Designing a minibinder against a Eubacteriales NTP pyrophosphohydrolase

The target comes from Eubacteriales and is classed among the NTP pyrophosphohydrolases, including oxidative damage repair enzymes.

Target sequence: MRSFAGGVVFSGDKVLLLKNERDEWVLPRGVMHDGELSSEAAVRRIREESGIATEIVFTAGQTSYEFSSTTHKKPFCNKTTWYIMKSLNGENKMKNNSSRFMDFVRIDEAMNLINSGHDKSLVSLSYKKYRELEQNKEKEYALN

Starting binder: MTAKEMVKEIAKQFAKEIAKELKPEIKKGEKIRLKVTLELPLPLSDTDTGENSYKATVDEELSN

Folding the sequences together gives this model.
């Protein structure tokens, strides 16, 4: 089993995307270290790759696939745990050791940049949930 | 289309993407069982607030 953790990172109405080596815009994710919680891995990896400090707002679900052959060898398993996250330093990335291109893009622009239908859906649904959570937080403050 | 149906369709599309990457690596006469599980958050437009996500599973057999 290879376990990954990643995030859908928002700053206002924009989402963080990274460019991979195939020149594709993707969501940030990374391999979890031994003994590391998936929440810790997501925050760490995004900080390392993008220079963005983040706060987890909610879960964004999981993606997994498993495949095995008719030769009945051990099945290969891949799992990614996703989080809805908020940027703590806005769109202002800090210097880091990564040379990967990153950008905060408006949601409608992100739909044009992302190739994967899975990633598009994850961004779209996460954004709707993120806005719901922000509105509920505003209501809680008003009731005080 | 319900949120349940939407997540199932997304899982089917994701399974197709994975299968496309796996097919060239399938040896002659070999069959691969691919199982994809996808859990996504439920949108605000859902009037039932009891569930925060929906999980869909797609199970396929591939060969070359």
């Amino acid at each position: 089993m290879r376990s990954f953790a990643g995030g859908v990172v928002f700053s206002g109405d924009k989402v963080l995307l990274l460019k991979n080596e195939r020149d594709e815009w993707v969501l940030p994710r990374g391999v979890m270290h031994d003994g590391e919680l998936s929440s810790e891995a997501a925050v760490r990896r995004i900080r390392e790759e993008s220079g963005i400090a983040t706060e987890i707002v909610f879960t964004a679900g999981q993606t997994s696939y498993e495949f095995s052959s008719t030769t009945h060898k051990k099945p290969f398993c891949n799992k990614t745990t996703w989080y809805i996250m908020k940027s703590l330093n806005g769109e202002n990335k800090m210097k880091n050791n990564s040379s990967r291109f990153m950008d905060f893009v408006r949601i409608d622009e992100a739909m044009n940049l992302i190739n994967s239908g899975h990633d598009k859906s994850l961004v779209s649904l996460s954004y709707k949930k993120y806005r719901e959570l922000e509105q509920n937080k505003e209501k809680e403050y008003a009731l005080n | 289309m319900t949120a349940k149906e939407m997540v199932k369709e997304i899982a089917k599309q994701f399974a197709k993407e994975i299968a496309k990457e796996l097919k060239p690596e399938i040896k002659k006469g070999e069959k691969i069982r691919l199982k994809v599980t996808l859990e996504l958050p439920l949108p605000l437009s859902d009037t039932d607030t009891g569930e925060n996500s929906y999980k869909a599973t797609v199970d396929e057999e591939l060969s070359n």

Every structure and binding outcome here is computed rather than measured.

Is L42W likely to make the starting binder stickier? No, predicted binding is about the same. The binder's loop residue L42 only grazes target K129, whereas tryptophan lies against target F58, A60, L125 and K129. Binder L38, E39 and L40 lose some packing, which may offset the gain. The starting binder remains the current lead.

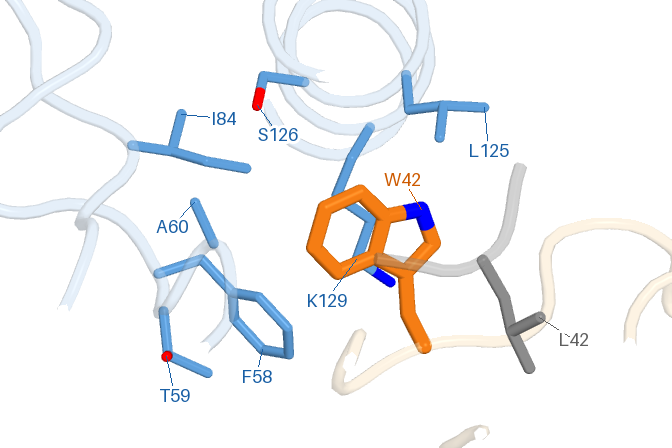
L42W near target F58, A60, L125 and K129, with the old side chain gray, the new one orange and target residues blue. Here and below, any dashes link polar atoms that lie close in one sampled model; the discussion ignores those that don't recur across predictions.

What does V36H do to the strength of the complex? It greatly weakens it in the prediction. On the binder's first strand, V36 brushes target S64 and Y65, and histidine packs against Y65. That closer contact may come at the price of burying a polar ring where a small hydrophobic side chain fits. The mutation is dropped.

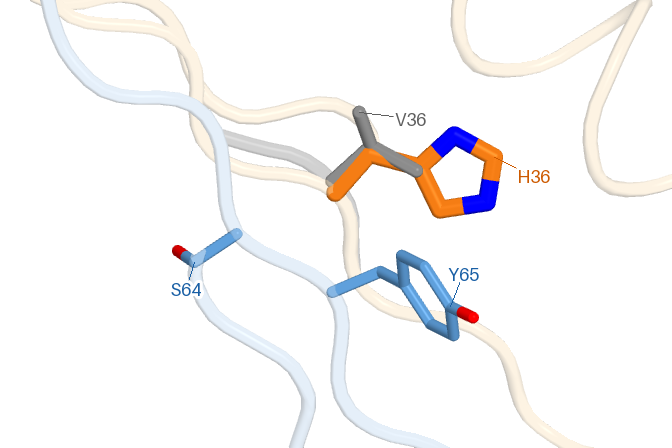
V36H beside target S64 and Y65.

Does I32V help or harm predicted binding? Neither, really. On the same binder strand, the shorter valine gives up isoleucine's contacts with target S68 and S69 but still rests on F67, suggesting that the aromatic contact matters most. The current lead is unchanged.

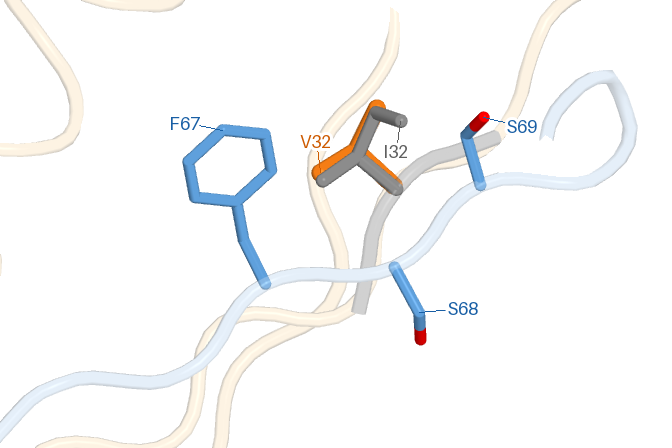
I32V beside target F67, S68 and S69.

Does predicted binding survive V36F+L44R intact? No, it weakens sharply. The model cannot place this mutant reliably, so there are no new contacts to interpret. Crowding by phenylalanine near target Y65 would fit the V36H result, but arginine also replaces a binder loop leucine that touched target E132, and either could be responsible. Neither is kept.

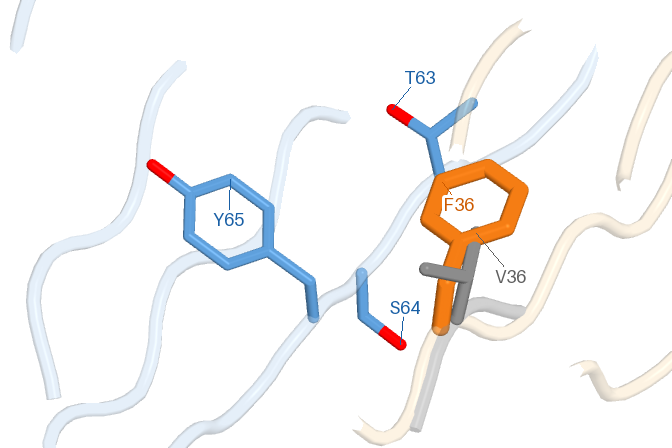
V36F with target T63, S64 and Y65.

What is the verdict on L34H+K35N? It is predicted to be detrimental. Binder strand residue L34 lightly touches target Y65, E66 and F67, and histidine packs against F67. Binder N35 retains lysine's backbone hydrogen bond to target E66, while binder E17 loses its bond to target S116. A polar ring may suit this aromatic patch poorly, though the mutations cannot be judged separately. Both are dropped.

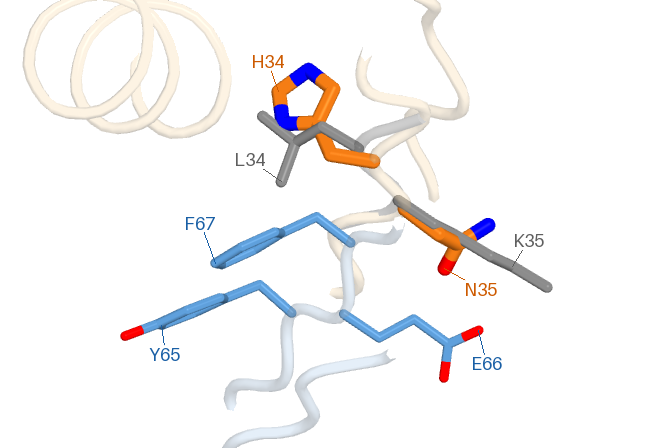
L34H+K35N beside target Y65, E66 and F67.

Is L22I an upgrade over the current lead? No, it is a sideways move for predicted binding. Leucine and isoleucine both reach from the binder's first helix to target F67, which seems to accept either hydrophobic shape. The current lead stays.

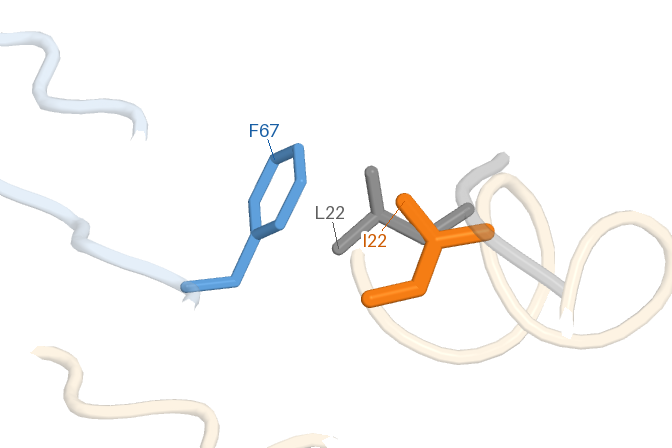
L22I beside target F67.

Is I18A likely to make the binder stickier? No, it is likely less sticky. Binder I18 leans on target Y65, but alanine makes no lasting contact, and neighboring binder E17 loses its hydrogen bonds to target S116 and G117. The larger side chain probably helps seat the helix, and it is retained.

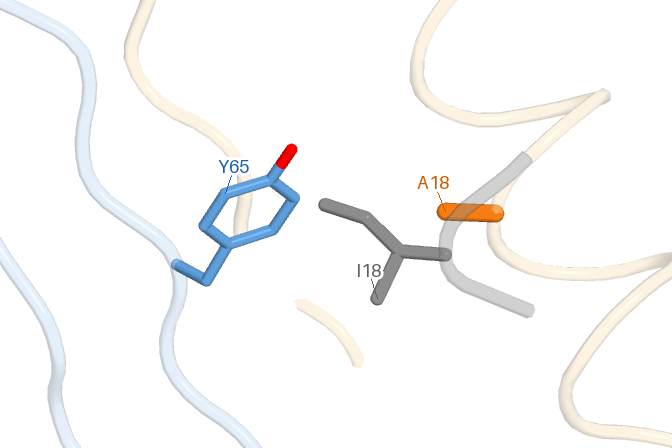
I18A beside target Y65.

What does E17D+I32V do to the strength of the complex? It strengthens it in the prediction. In the binder's helix, aspartate keeps glutamate's hydrogen bonds to target S116 and the G117 backbone, adds bonds to the side chain and backbone of target H118, and packs against S116 and H118. Binder V32 still rests on target F67. Since I32V alone changed little, the likely cause is the shorter acid fitting this site more closely. This mutant becomes the current lead.

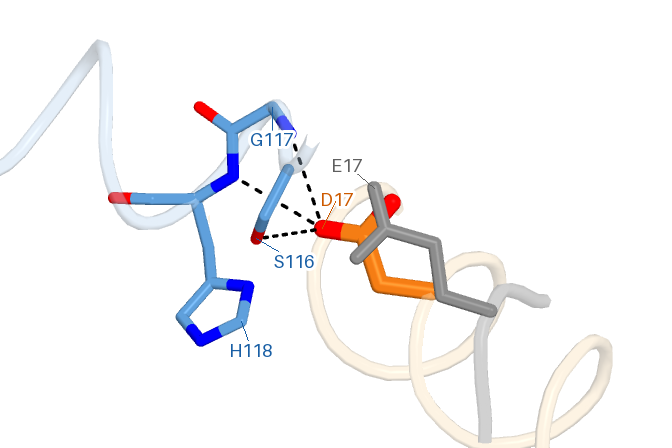
E17D beside target S116, G117 and H118.

Does F14R help or harm predicted binding? It harms it. From the binder's helix, F14 covers target T63, S64 and H118, while arginine holds only H118. Binder D17 also loses its bonds to the target backbone. A flexible, charged side chain apparently cannot fill the ring's place, so F14 stays.

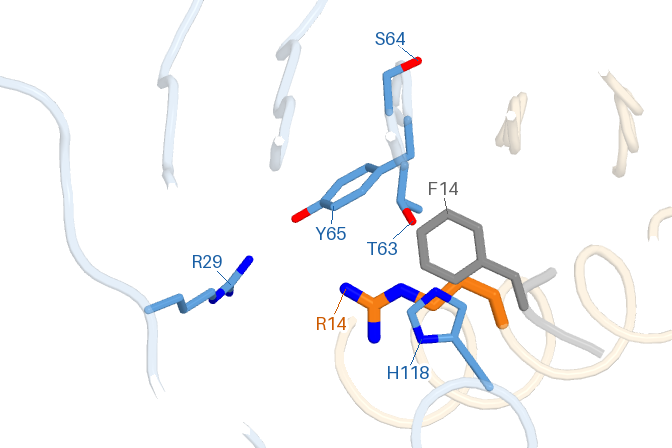
F14R among target R29, T63, S64, Y65 and H118.

Does predicted binding survive L34K intact? No, it becomes much weaker. In the current lead, binder L34 packs against target Y65, but lysine merely skims target E66 and F67. Binder V36 loses Y65 as well. The charge probably disrupts a shared hydrophobic cluster, in keeping with the earlier mutant carrying L34H. The mutation is dropped.

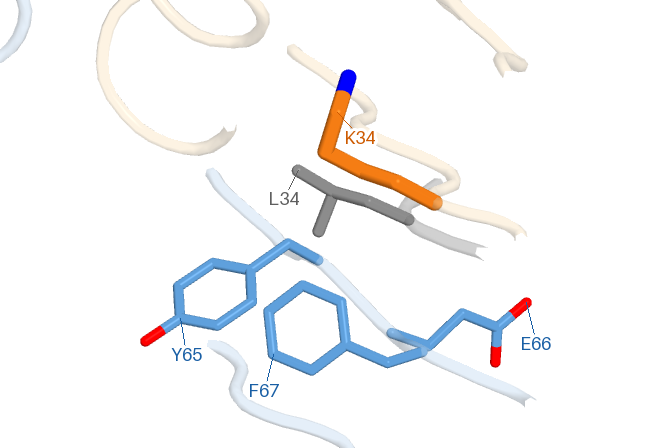
L34K beside target Y65, E66 and F67.

What is the verdict on K31Q+L42H? The prediction is that it is detrimental. In a binder loop, Q31 preserves lysine's backbone bonds to target T70 but loses its packing there. Binder H42 finds no stable partner where leucine touched target L125. Given that tryptophan was tolerated, position 42 may need a hydrophobic side chain, but either mutation could explain the decline. Neither is kept.

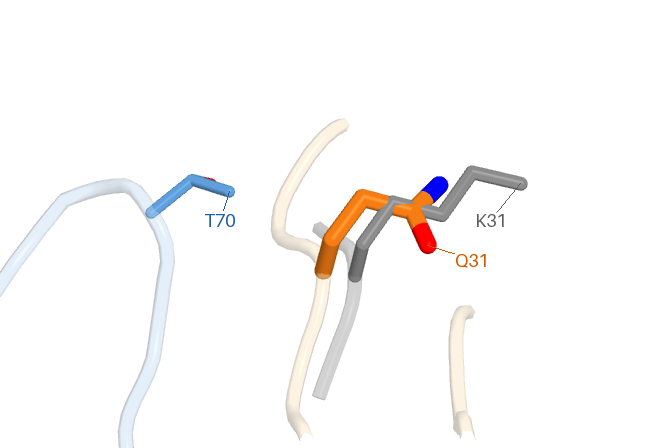
K31Q beside target T70.

Is P41N an upgrade over the current lead? Yes, it is an upgrade in predicted binding. Binder P41, just past the first strand, packs against target T59 and A60. Asparagine packs against target F58 and A60, hydrogen bonds to the T59 backbone and pairs its own backbone with A60. Unlike proline, it has a backbone NH to donate, which plausibly extends the strand pairing. The binder's L42 and P43 gain contacts too. P41N joins E17D+I32V in the current lead.

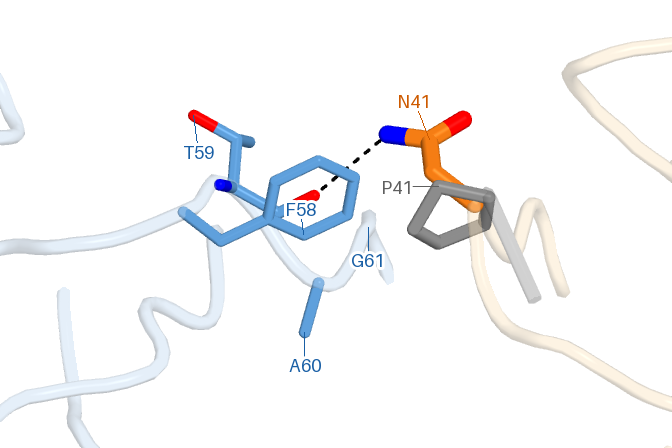
P41N beside target F58, T59, A60 and G61.

Is E30Y+R33H likely to make the binder stickier? No, it is likely less sticky. Binder loop residue E30 hydrogen bonds to target S69, whereas tyrosine lies against target T71 instead. Binder H33 keeps arginine's backbone bond to target S68. The lost S69 bond may matter, but so might histidine's weaker preference for strands. Both mutations are dropped.

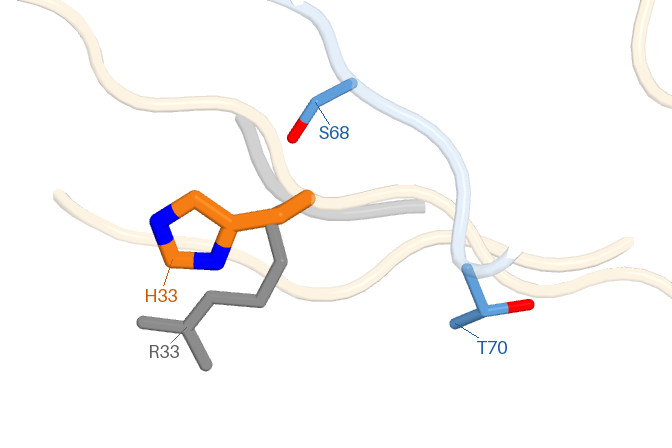
R33H near target S68 and T70.

What does Q13E do to the strength of the complex? Nothing notable is predicted. Binder helix residue Q13 packs against target G117, while glutamate only grazes G117 and H118. That packing seems to contribute little, and the current lead stays.

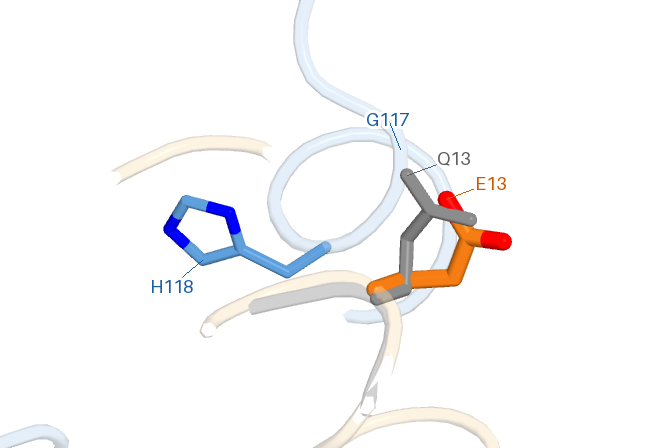
Q13E near target G117 and H118.

Does Q13F+E21A help or harm predicted binding? It harms it. Binder F13 still touches target G117, but further along the helix, alanine removes E21's salt bridge to target R22. Binder D17 also loses its bonds to the backbone of target G117 and H118. The missing charge pair or a bulky ring near D17 could each be the cause. Neither mutation is kept.

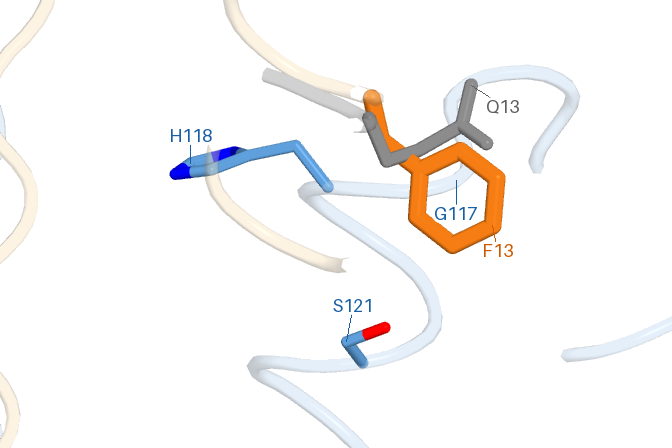
Q13F near target G117, H118 and S121.

Does predicted binding survive I18V intact? Yes, it is about the same. Unlike alanine, valine at this binder helix position still reaches target Y65, so a branched hydrophobic side chain appears sufficient. With no clear gain, I18 stays.

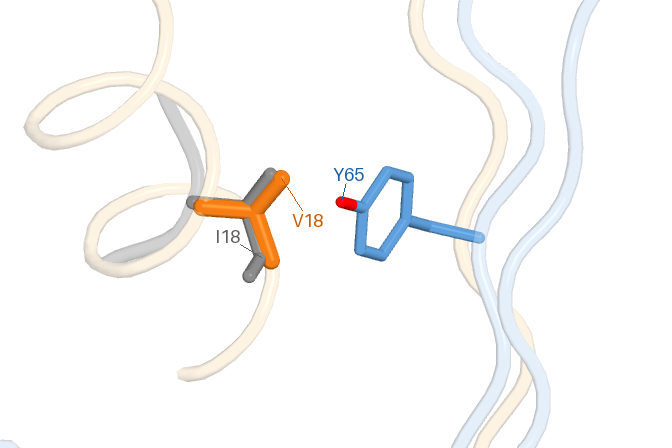
I18V beside target Y65.

The best design overall carries E17D+I32V+P41N. Its interface is modelled with confidence, and it is predicted to bind far better than the starting binder.

Final binder: MTAKEMVKEIAKQFAKDIAKELKPEIKKGEKVRLKVTLELNLPLSDTDTGENSYKATVDEELSN

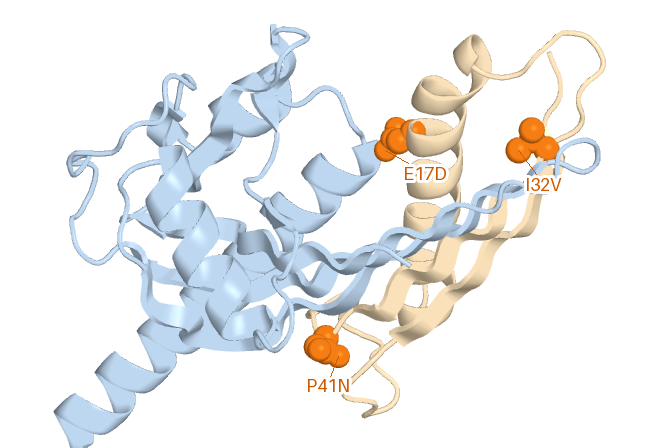
The final complex, with the target pale blue, the binder pale orange and the side chains that differ from the start as orange spheres.

The predictions favor a binder that pairs its backbone along the target's exposed strand, with binder positions 31, 33, 35, 37, 39 and 41 meeting target T70, S68, E66, S64, Q62 and A60. At position 41, asparagine is preferred to proline.

Beside that strand, they favor hydrophobic cover: binder F14 over target T63 and H118, binder 18, 34 and 36 on target Y65, and binder 22 and 32 on target F67. Isoleucine or valine serves at 18 and 32, leucine or isoleucine at 22, and leucine or tryptophan at 42, near target L125.

Among polar contacts, they favor a short acid at binder 17 against target S116, G117 and H118. Binder E21 with target R22 and binder E30 with target S69 look worth keeping, although neither was changed alone. They disfavor positive charge at binder 14 or 34, alanine at 18, and histidine, and possibly other bulky rings, at 36.